# Designing a minibinder against Repressor protein CI

Target, Repressor protein CI: MSDNSELNKKIFAKNLNYYMTTNNKTQSDLVTDLNLTASTVSDWANGKKYPRVDKMQLLADYFGILKSDLTEEHETSKMTDDIELQEYLEELKNRSELRMLFSLTKGATKEDVEKAVRIIEALKKDE

Starting binder: SNYYEGMTEEDAFELMIRQFENALKDVIEMEMSDEEAEETLKNTLKIAVEQFLDWREYKRREAEQ

This is the structural model for those sequences.
């Protein structure tokens, strides 16, 4: 019955992150706008939990989409192995925006995360 | 299929960057601990890169039609 429960959480998390980004909404925005807890939204976005039907409808209404847009897999969700991922990121490293992302795909440490935060903040202030 | 319809490579790349930038905003605004921040940024980056590669596969299949 629920043998694919981990897959469903991953599919939902990917869709949630997509619709948050395309609607210019952060997890913090969902917490505020929908009167949800930070832990609930974080668990959904990280694929740790799957919302109940009432919360699924709440999210669908918020984004102006169907519940199936959140629950169904869009295109093939292929898990790229580490080699393929690294080869692709090498192709994109000529883009200046990739340096921070590139370092995180190699196994981020706490220091890498802190450095990435500072770099992004500095770039946003210059723009 | 409608996820990626009409999306250029520049659009897909911008979405990947924006996902990560939004995760950084959340780390700050939700006052995440170092451990929560690391988990959030790593998971968000993984998802963002996976979705970019999914877009590439969609475009490859579209070109074969």
């Amino acid at each position: 019955m629920s043998d694919n429960s981990e897959l469903n959480k991953k599919i939902f998390a990917k869709n949630l992150n997509y619709y948050m980004t395309t609607n210019n909404k952060t997890q913090s925005d969902l917490v505020t706008d929908l009167n949800l807890t930070a832990s609930t939204v974080s668990d959904w976005a990280n694929g740790k939990k799957y919302p109940r039907v009432d919360k699924m409808q709440l999210l669908a209404d918020y984004f102006g989409i169907l519940k199936s847009d959140l629950t169904e897999e869009h295109e093939t969700s292929k898990m790229t192995d580490d080699i393929e991922l690294q080869e692709y990121l090498e192709e994109l490293k000529n883009r200046s925006e990739l340096r921070m992302l590139f370092s995180l795909t190699k196994g981020a440490t706490k220091e890498d995360v802190e450095k990435a935060v500072r770099i992004i903040e500095a770039l946003k202030k210059d723009e | 299929s409608n996820y990626y319809e009409g999306m250029t490579e520049e659009d897909a790349f911008e979405l990947m960057i924006r996902q990560f930038e939004n995760a950084l905003k959340d780390v700050i605004e939700m006052e995440m601990s170092d451990e929560e921040a690391e988990e959030t940024l790593k998971n968000t980056l993984k998802i963002a890169v996976e979705q970019f590669l999914d877009w590439r596969e969609y475009k490859r299949r579209e070109a074969e039609q």

Every structure and outcome here is a computed view of the interface, not a laboratory measurement.

## Trial 1

The binder's Asp26 hydrogen-bonds to the target's Thr26 and the backbone of Gln27 and Ser28, while its Phe52 rests on the target's Tyr88. How would Asp26→Ile + Phe52→Tyr change the interaction?

Prediction: It would weaken it greatly. The variant cannot be placed reliably. Isoleucine's side chain cannot accept aspartate's hydrogen bonds, a plausible cause, though two residues change together.

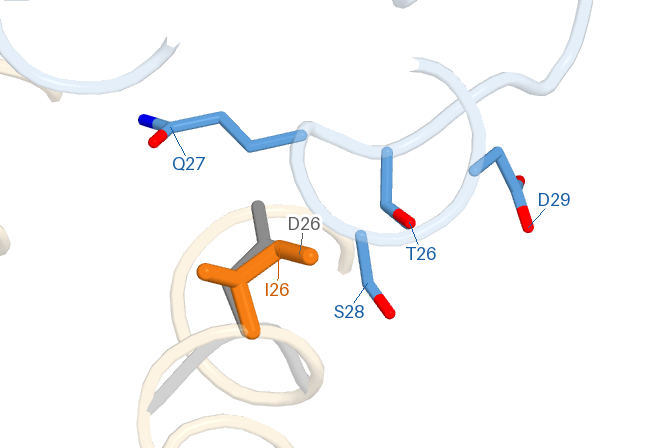
Asp26→Ile laid onto the earlier pose, with the old side chain gray, the new one orange and target Thr26, Gln27, Ser28 and Asp29 blue. The close-ups each come from a single predicted structure, whose polar contacts are dashed; the text counts only contacts that most of the models share.

## Trial 2

The starting binder remains the current lead. Its Glu39 forms a salt bridge with the target's Lys48, and its Lys42 has no steady partner. With Glu39→Gln + Lys42→Asn, would binding remain the same?

Prediction: No, it would decrease. The binder's placement becomes uncertain, perhaps because neutral glutamine gives up the salt bridge.

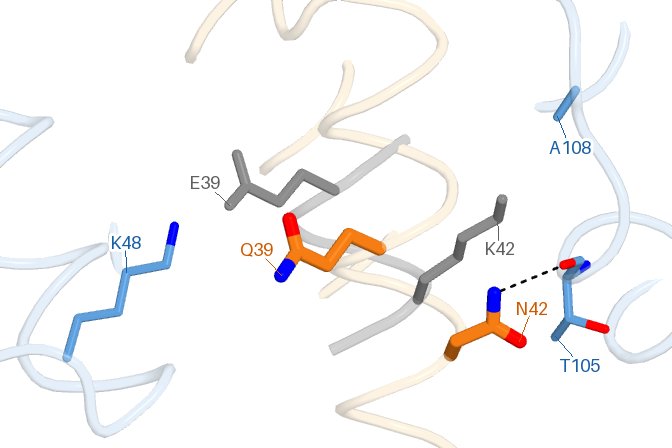
Glu39→Gln + Lys42→Asn with target Lys48, Thr105 and Ala108.

## Trial 3

The binder's Leu24 lies against the target's Val117 and Ile120, and its Glu50 grazes the target's Lys14. Does Leu24→Gln + Glu50→Gln compromise recognition?

Prediction: Yes, recognition is compromised. The binder shifts, with Gln24 meeting the target's Thr105 and Gln50 hydrogen-bonding to its Thr80. A polar amide probably suits the greasy patch less well than leucine.

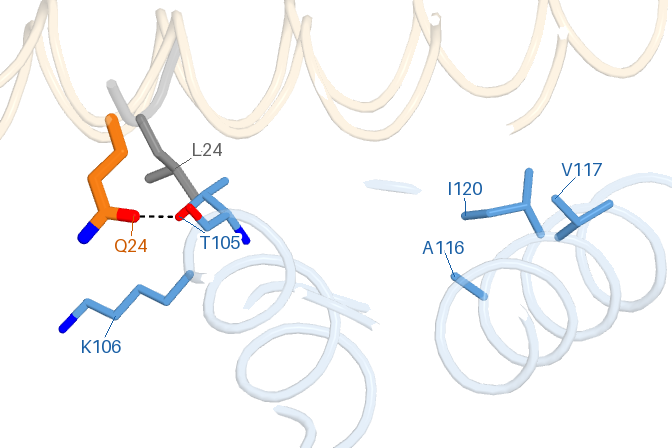
Leu24→Gln with target Thr105, Lys106, Ala116, Val117 and Ile120.

## Trial 4

Asn22, in the binder's first helix, touches the target's Thr26. What is the impact of Asn22→Glu on binding strength?

Prediction: Binding strength decreases. No dependable pose emerges. This target loop may prefer a short, neutral side chain to a longer, charged one.

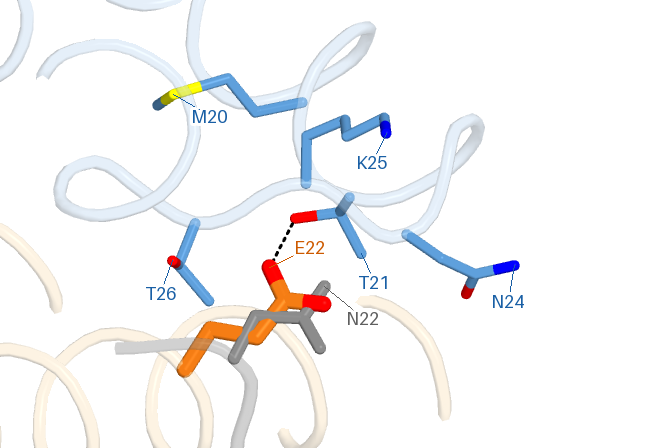
Asn22→Glu with target Met20, Thr21, Asn24, Lys25 and Thr26.

## Trial 5

Glu57, in the binder's second helix, leans on the target's Lys78. A colleague thinks Glu57→Ile binds more poorly than the current lead. Is that so?

Prediction: No, binding is comparable. Ile57 only brushes the target's Thr80, and other contacts come and go, so glutamate seems dispensable here. The mutation is not kept.

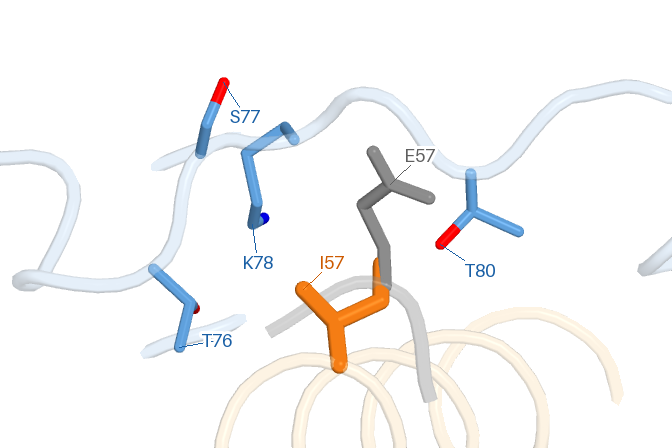
Glu57→Ile with target Thr76, Ser77, Lys78 and Thr80.

## Trial 6

The binder's Val49 sits against the target's Leu85, and its Glu50 skims the target's Lys14. Would Val49→Pro + Glu50→Leu hurt the binder's grip?

Prediction: Yes, it would weaken binding. Pro49 reaches the target's Tyr88, Leu89 and Leu92, and Leu50 its Thr80 and Leu85. Proline lacks a backbone NH, so strain in the second helix may outweigh this added packing.

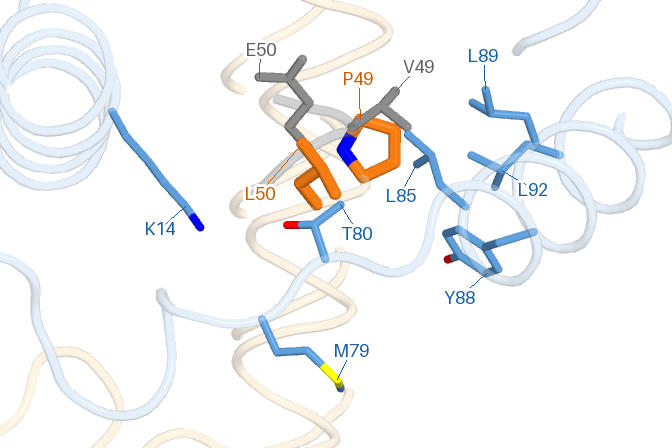
Val49→Pro + Glu50→Leu with target Lys14, Met79, Thr80, Leu85, Tyr88, Leu89 and Leu92.

## Trial 7

Lys25, in the binder's first helix, makes no lasting target contact. How would Lys25→Trp change the interaction?

Prediction: It would weaken it. Trp25 meets the target's Val117, but the binder's Tyr3 loses its backbone hydrogen bond to the target's Tyr18. The bulky ring may disturb the fit, or the positive charge may be missed near the target's Glu121.

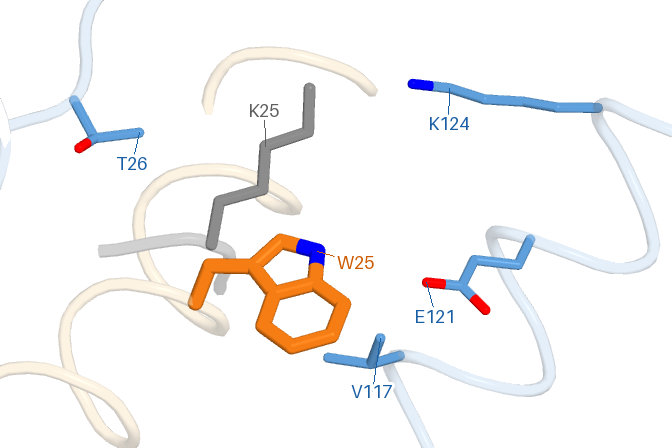
Lys25→Trp with target Thr26, Val117, Glu121 and Lys124.

## Trial 8

The binder's Gln19 contacts the target's Thr21, and its Phe52 the target's Tyr88. With Gln19→Phe + Phe52→Tyr, would binding remain the same?

Prediction: Yes, roughly, and neither mutation is kept. Phe19 spreads across the target's Asn17, Tyr18 and Thr21, while Tyr52 stays on Tyr88. That tyrosine is tolerated here points toward Asp26→Ile as the trouble in trial 1.

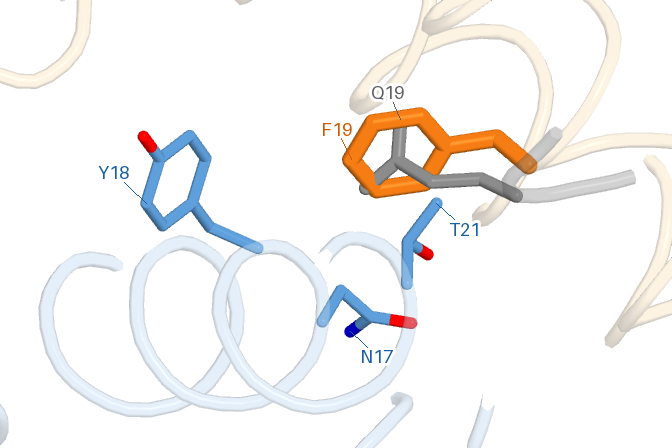
Gln19→Phe with target Asn17, Tyr18 and Thr21.

## Trial 9

In the binder's first helix, Leu15 touches the target's Thr21 and Phe20 its Leu101. Does Leu15→Pro + Phe20→Leu compromise recognition?

Prediction: Yes, recognition suffers. The variant's position is unresolved. Proline could distort the helix, and leucine could underfill the space the ring occupies.

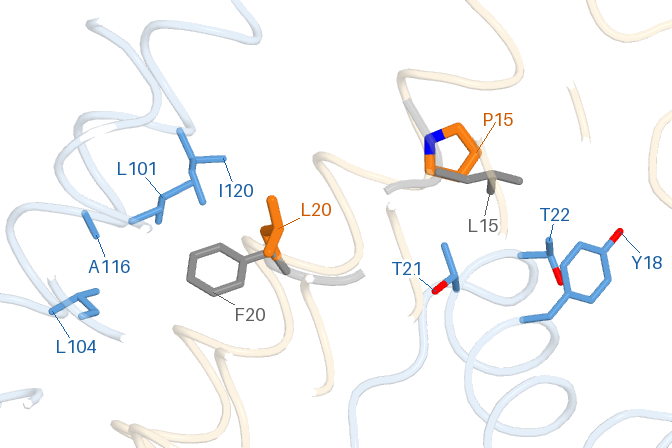
Leu15→Pro + Phe20→Leu with target Tyr18, Thr21, Thr22, Leu101, Leu104, Ala116 and Ile120.

## Trial 10

Gln51, in the binder's second helix, lies against the target's Lys14 and hydrogen-bonds to its backbone. What does Gln51→His do to binding strength?

Prediction: Binding strength increases, and this variant becomes the current lead. His51 keeps both contacts and adds the target's Tyr18, while the binder's Ile47 gains the target's Ala13. Histidine probably helps by offering a flat packing surface along with a hydrogen-bonding group.

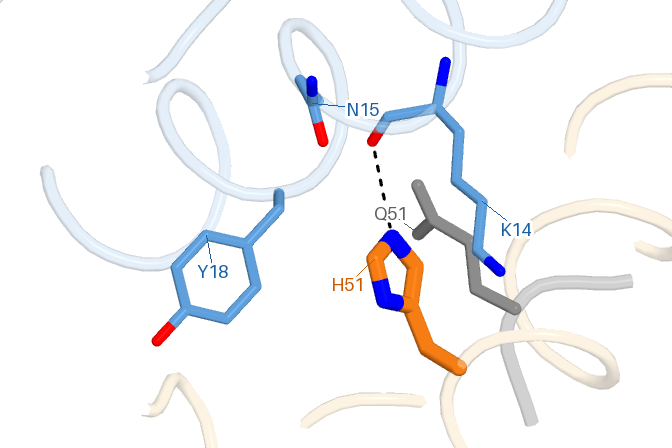
Gln51→His with target Lys14, Asn15 and Tyr18.

## Trial 11

The binder's Leu15 now rests on the target's Tyr18 and Thr21, and its Ile17 lightly touches the target's Leu98 and Leu101. My colleague expects Leu15→Glu + Ile17→Thr to bind more poorly. Do you agree?

Prediction: Yes, much more poorly. No trustworthy pose is found. Both mutations put polar groups against largely nonpolar surfaces, which likely costs hydrophobic packing.

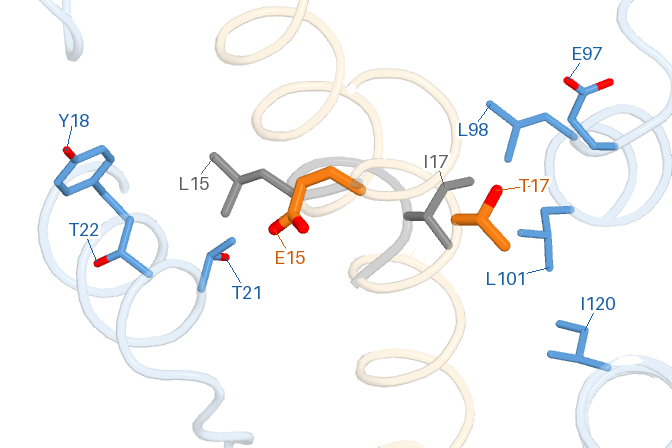
Leu15→Glu + Ile17→Thr with target Tyr18, Thr21, Thr22, Glu97, Leu98, Leu101 and Ile120.

## Trial 12

Tyr3, in the binder's opening loop, hydrogen-bonds to the target's Asn15 and His74 and lies among Tyr18, Tyr19 and His74. The binder's Met30 touches the target's Gln27, Ser28 and Ala38. Would Tyr3→Ile + Met30→Leu hurt the grip?

Prediction: No, it would improve it, and both mutations join the current lead. Ile3 retains the target's Tyr18 and His74, including a backbone hydrogen bond to Tyr18, and Leu30 retains only Ser28. These reduced contacts do not explain the gain, though the binder's Leu41 newly meets the target's Leu104.

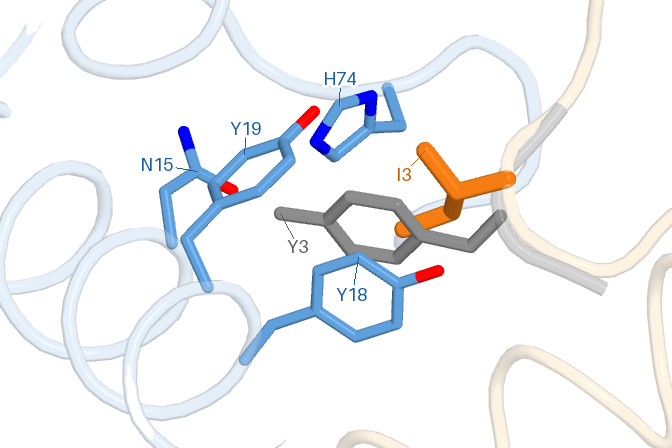
Tyr3→Ile with target Asn15, Tyr18, Tyr19 and His74.

## Trial 13

The binder's Glu21 touches the target's Ile120 and pairs with Lys124, but sits near the like-charged Glu121. The binder's Leu30 contacts the target's Ser28. How would Glu21→Ala + Leu30→Met change the interaction?

Prediction: It likely wouldn't change it, so the current lead stands. Ala21 hardly reaches the target's Ile120, and Met30 regains its Gln27 and Ala38. Losing an attraction and a repulsion together may even out.

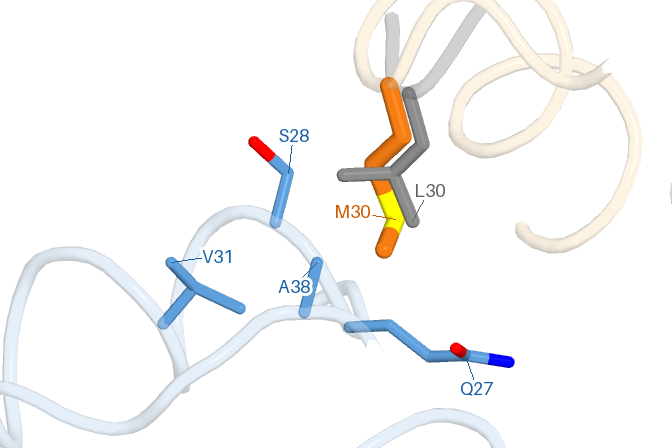
Leu30→Met with target Gln27, Ser28, Val31 and Ala38.

## Trial 14

Ile28, in the binder's first helix, meets the target's Val113 and Glu114. If Ile28→Val were the only difference from the current lead, would binding remain the same?

Prediction: Yes, about the same, and Ile28 stays. Valine still covers the target's Val113, which suggests that the extra reach to Glu114 adds little.

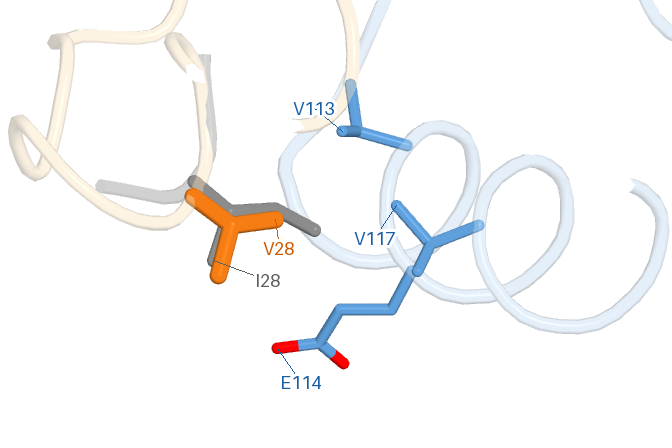
Ile28→Val with target Val113, Glu114 and Val117.

## Trial 15

The binder's Lys46 lies on the target's Leu85, near the like-charged Lys10, and its Arg61 grazes the target's Glu75 and Thr76. Does Lys46→Met + Arg61→Thr compromise recognition?

Prediction: No, recognition is essentially unaffected, and neither is adopted. Met46 keeps the target's Leu85, while Thr61 has no regular partner. Neither positive charge appears essential.

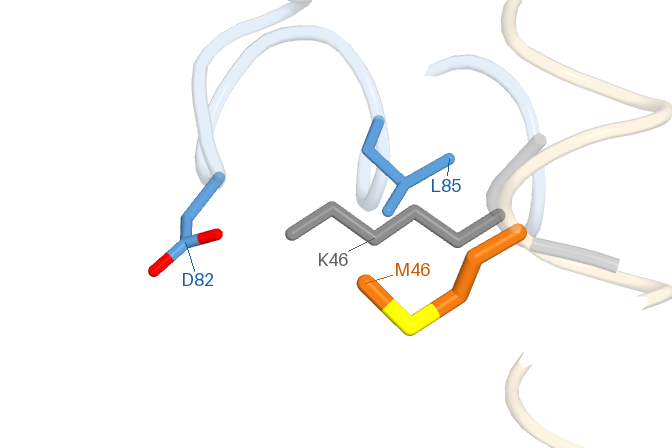
Lys46→Met with target Asp82 and Leu85.

## Trial 16

The binder's Gln19 touches the target's Thr21, and its Glu57 now just brushes the target's Thr76 and Lys78. What is the impact of Gln19→Ile + Glu57→Ala?

Prediction: Binding strength increases, and both enter the current lead. Ile19 stays on the target's Thr21, and Ala57 settles against its Glu75. The binder's Asn22 and Glu29 gain hydrogen bonds to the target's Lys25 backbone and Thr26, respectively. Compact nonpolar residues may allow closer seating, but neither mutation is isolated, and the larger Phe19 and Ile57 bring no gain in earlier trials.

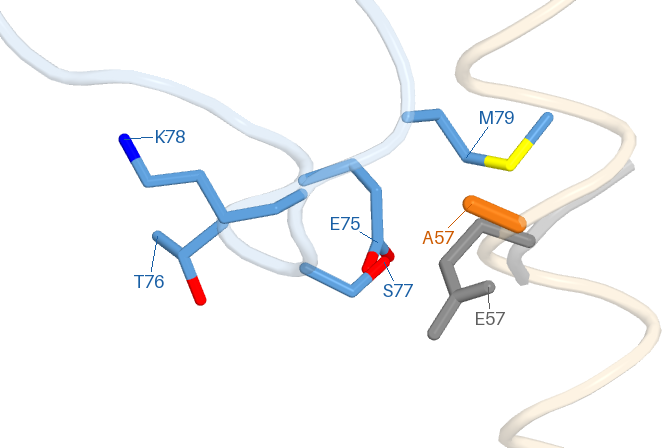
Glu57→Ala with target Glu75, Thr76, Ser77, Lys78 and Met79.

## Trial 17

Lys42, in the binder's second helix, now rests on the target's Thr105. Is my colleague correct that Lys42→Glu binds more poorly?

Prediction: No, binding is similar, and Lys42 stays. Glu42 forms a salt bridge with the target's Lys106, but the binder's Asn43 loses its hydrogen bond to the target's Asn46, possibly an even trade.

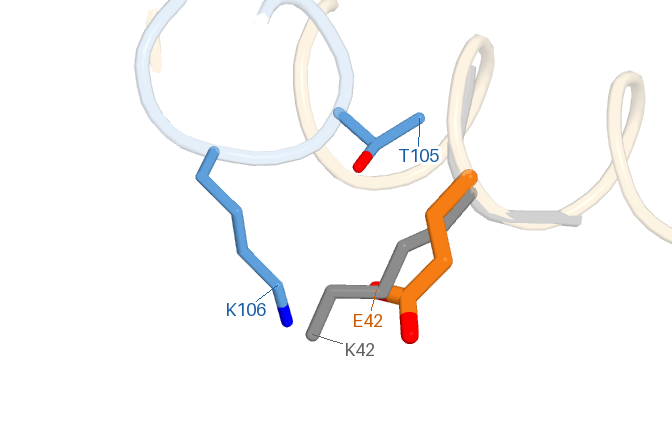
Lys42→Glu with target Thr105 and Lys106.

## Trial 18

The binder's Leu30 contacts the target's Ser28, while its Asp54 forms a salt bridge with the target's Lys14 and touches Glu75. Would Leu30→Pro + Asp54→Phe hurt the grip?

Prediction: Yes, it would weaken binding. Phe54 lies against the target's Lys14, Glu73 and Glu75 without a salt bridge, and Pro30 skims its Lys110. The binder's Glu29 leaves the target's Thr26 and Ser28. Either the lost charge pair or a distorted helix end could be responsible.

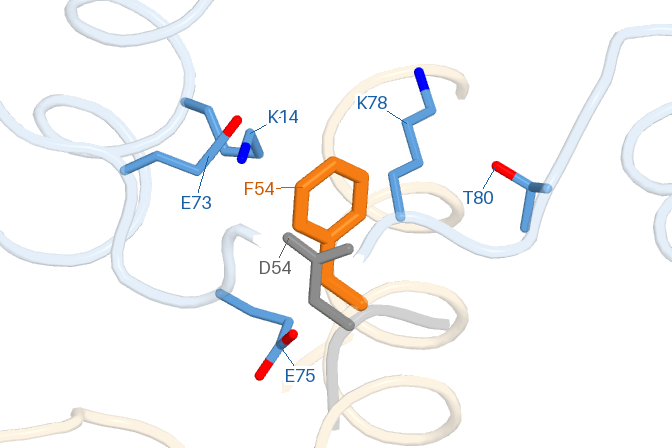
Asp54→Phe with target Lys14, Glu73, Glu75, Lys78 and Thr80.

## Trial 19

The binder's Thr40 grazes the target's Asn46, and its Lys46 lies on the target's Leu85. How would Thr40→Asn + Lys46→Ile change the interaction?

Prediction: It likely wouldn't change it, and neither is kept. Asn40 hydrogen-bonds to the target's Gln27 and Asn46, while Ile46 nearly loses Leu85. The gain and loss may cancel.

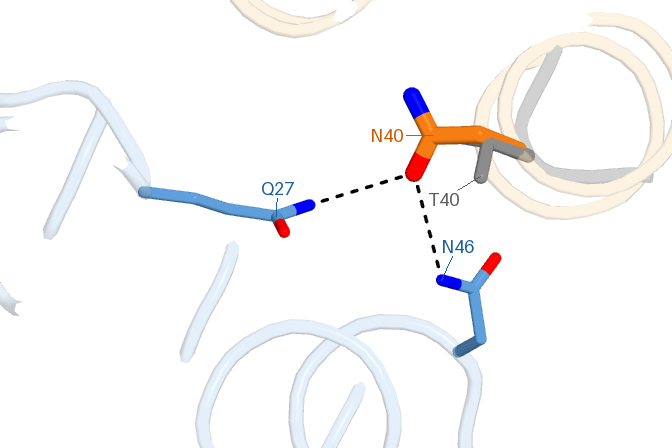
Thr40→Asn with target Gln27 and Asn46.

## The final design

The best design comes from trial 16 and carries Tyr3→Ile + Gln19→Ile + Met30→Leu + Gln51→His + Glu57→Ala. It is predicted to bind far better than the starting binder, with a confidently modelled interface.

Final binder: SNIYEGMTEEDAFELMIRIFENALKDVIELEMSDEEAEETLKNTLKIAVEHFLDWRAYKRREAEQ

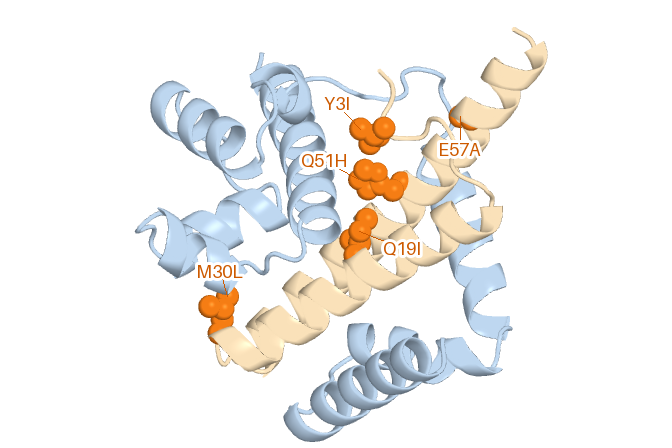
The final complex, with the target pale blue, the binder pale orange and side chains that differ from the start as orange spheres.

## What this target wants

The predictions favor hydrophobic side chains along both binder helices. Phe20, Leu24 and Ile28 cover the target's Leu101, Val113 and Val117, while Leu45, Val49, Phe52 and Leu53 cover its Leu85, Tyr88 and Leu89. The binder's Ile3, Leu15 and His51 gather around the target's Tyr18, and histidine at 51 is the only gain traced to a single mutation.

They also favor short polar residues, Asn22 and Asp26, facing the target's Lys25 to Gln27 stretch, and acidic Glu39 and Asp54 opposite its Lys48 and Lys14. Isoleucine at binder position 19 and alanine at 57 do well together, while positions 42, 46 and 61 tolerate change.

The predictions disfavor glutamate at binder position 22 and tryptophan at 25. On the evidence of paired mutations, they also argue against proline in the helices, polar residues at 15, 17 or 24, and removing the acids at 26, 39 or 54. Extra contacts alone do not ensure stronger predicted binding.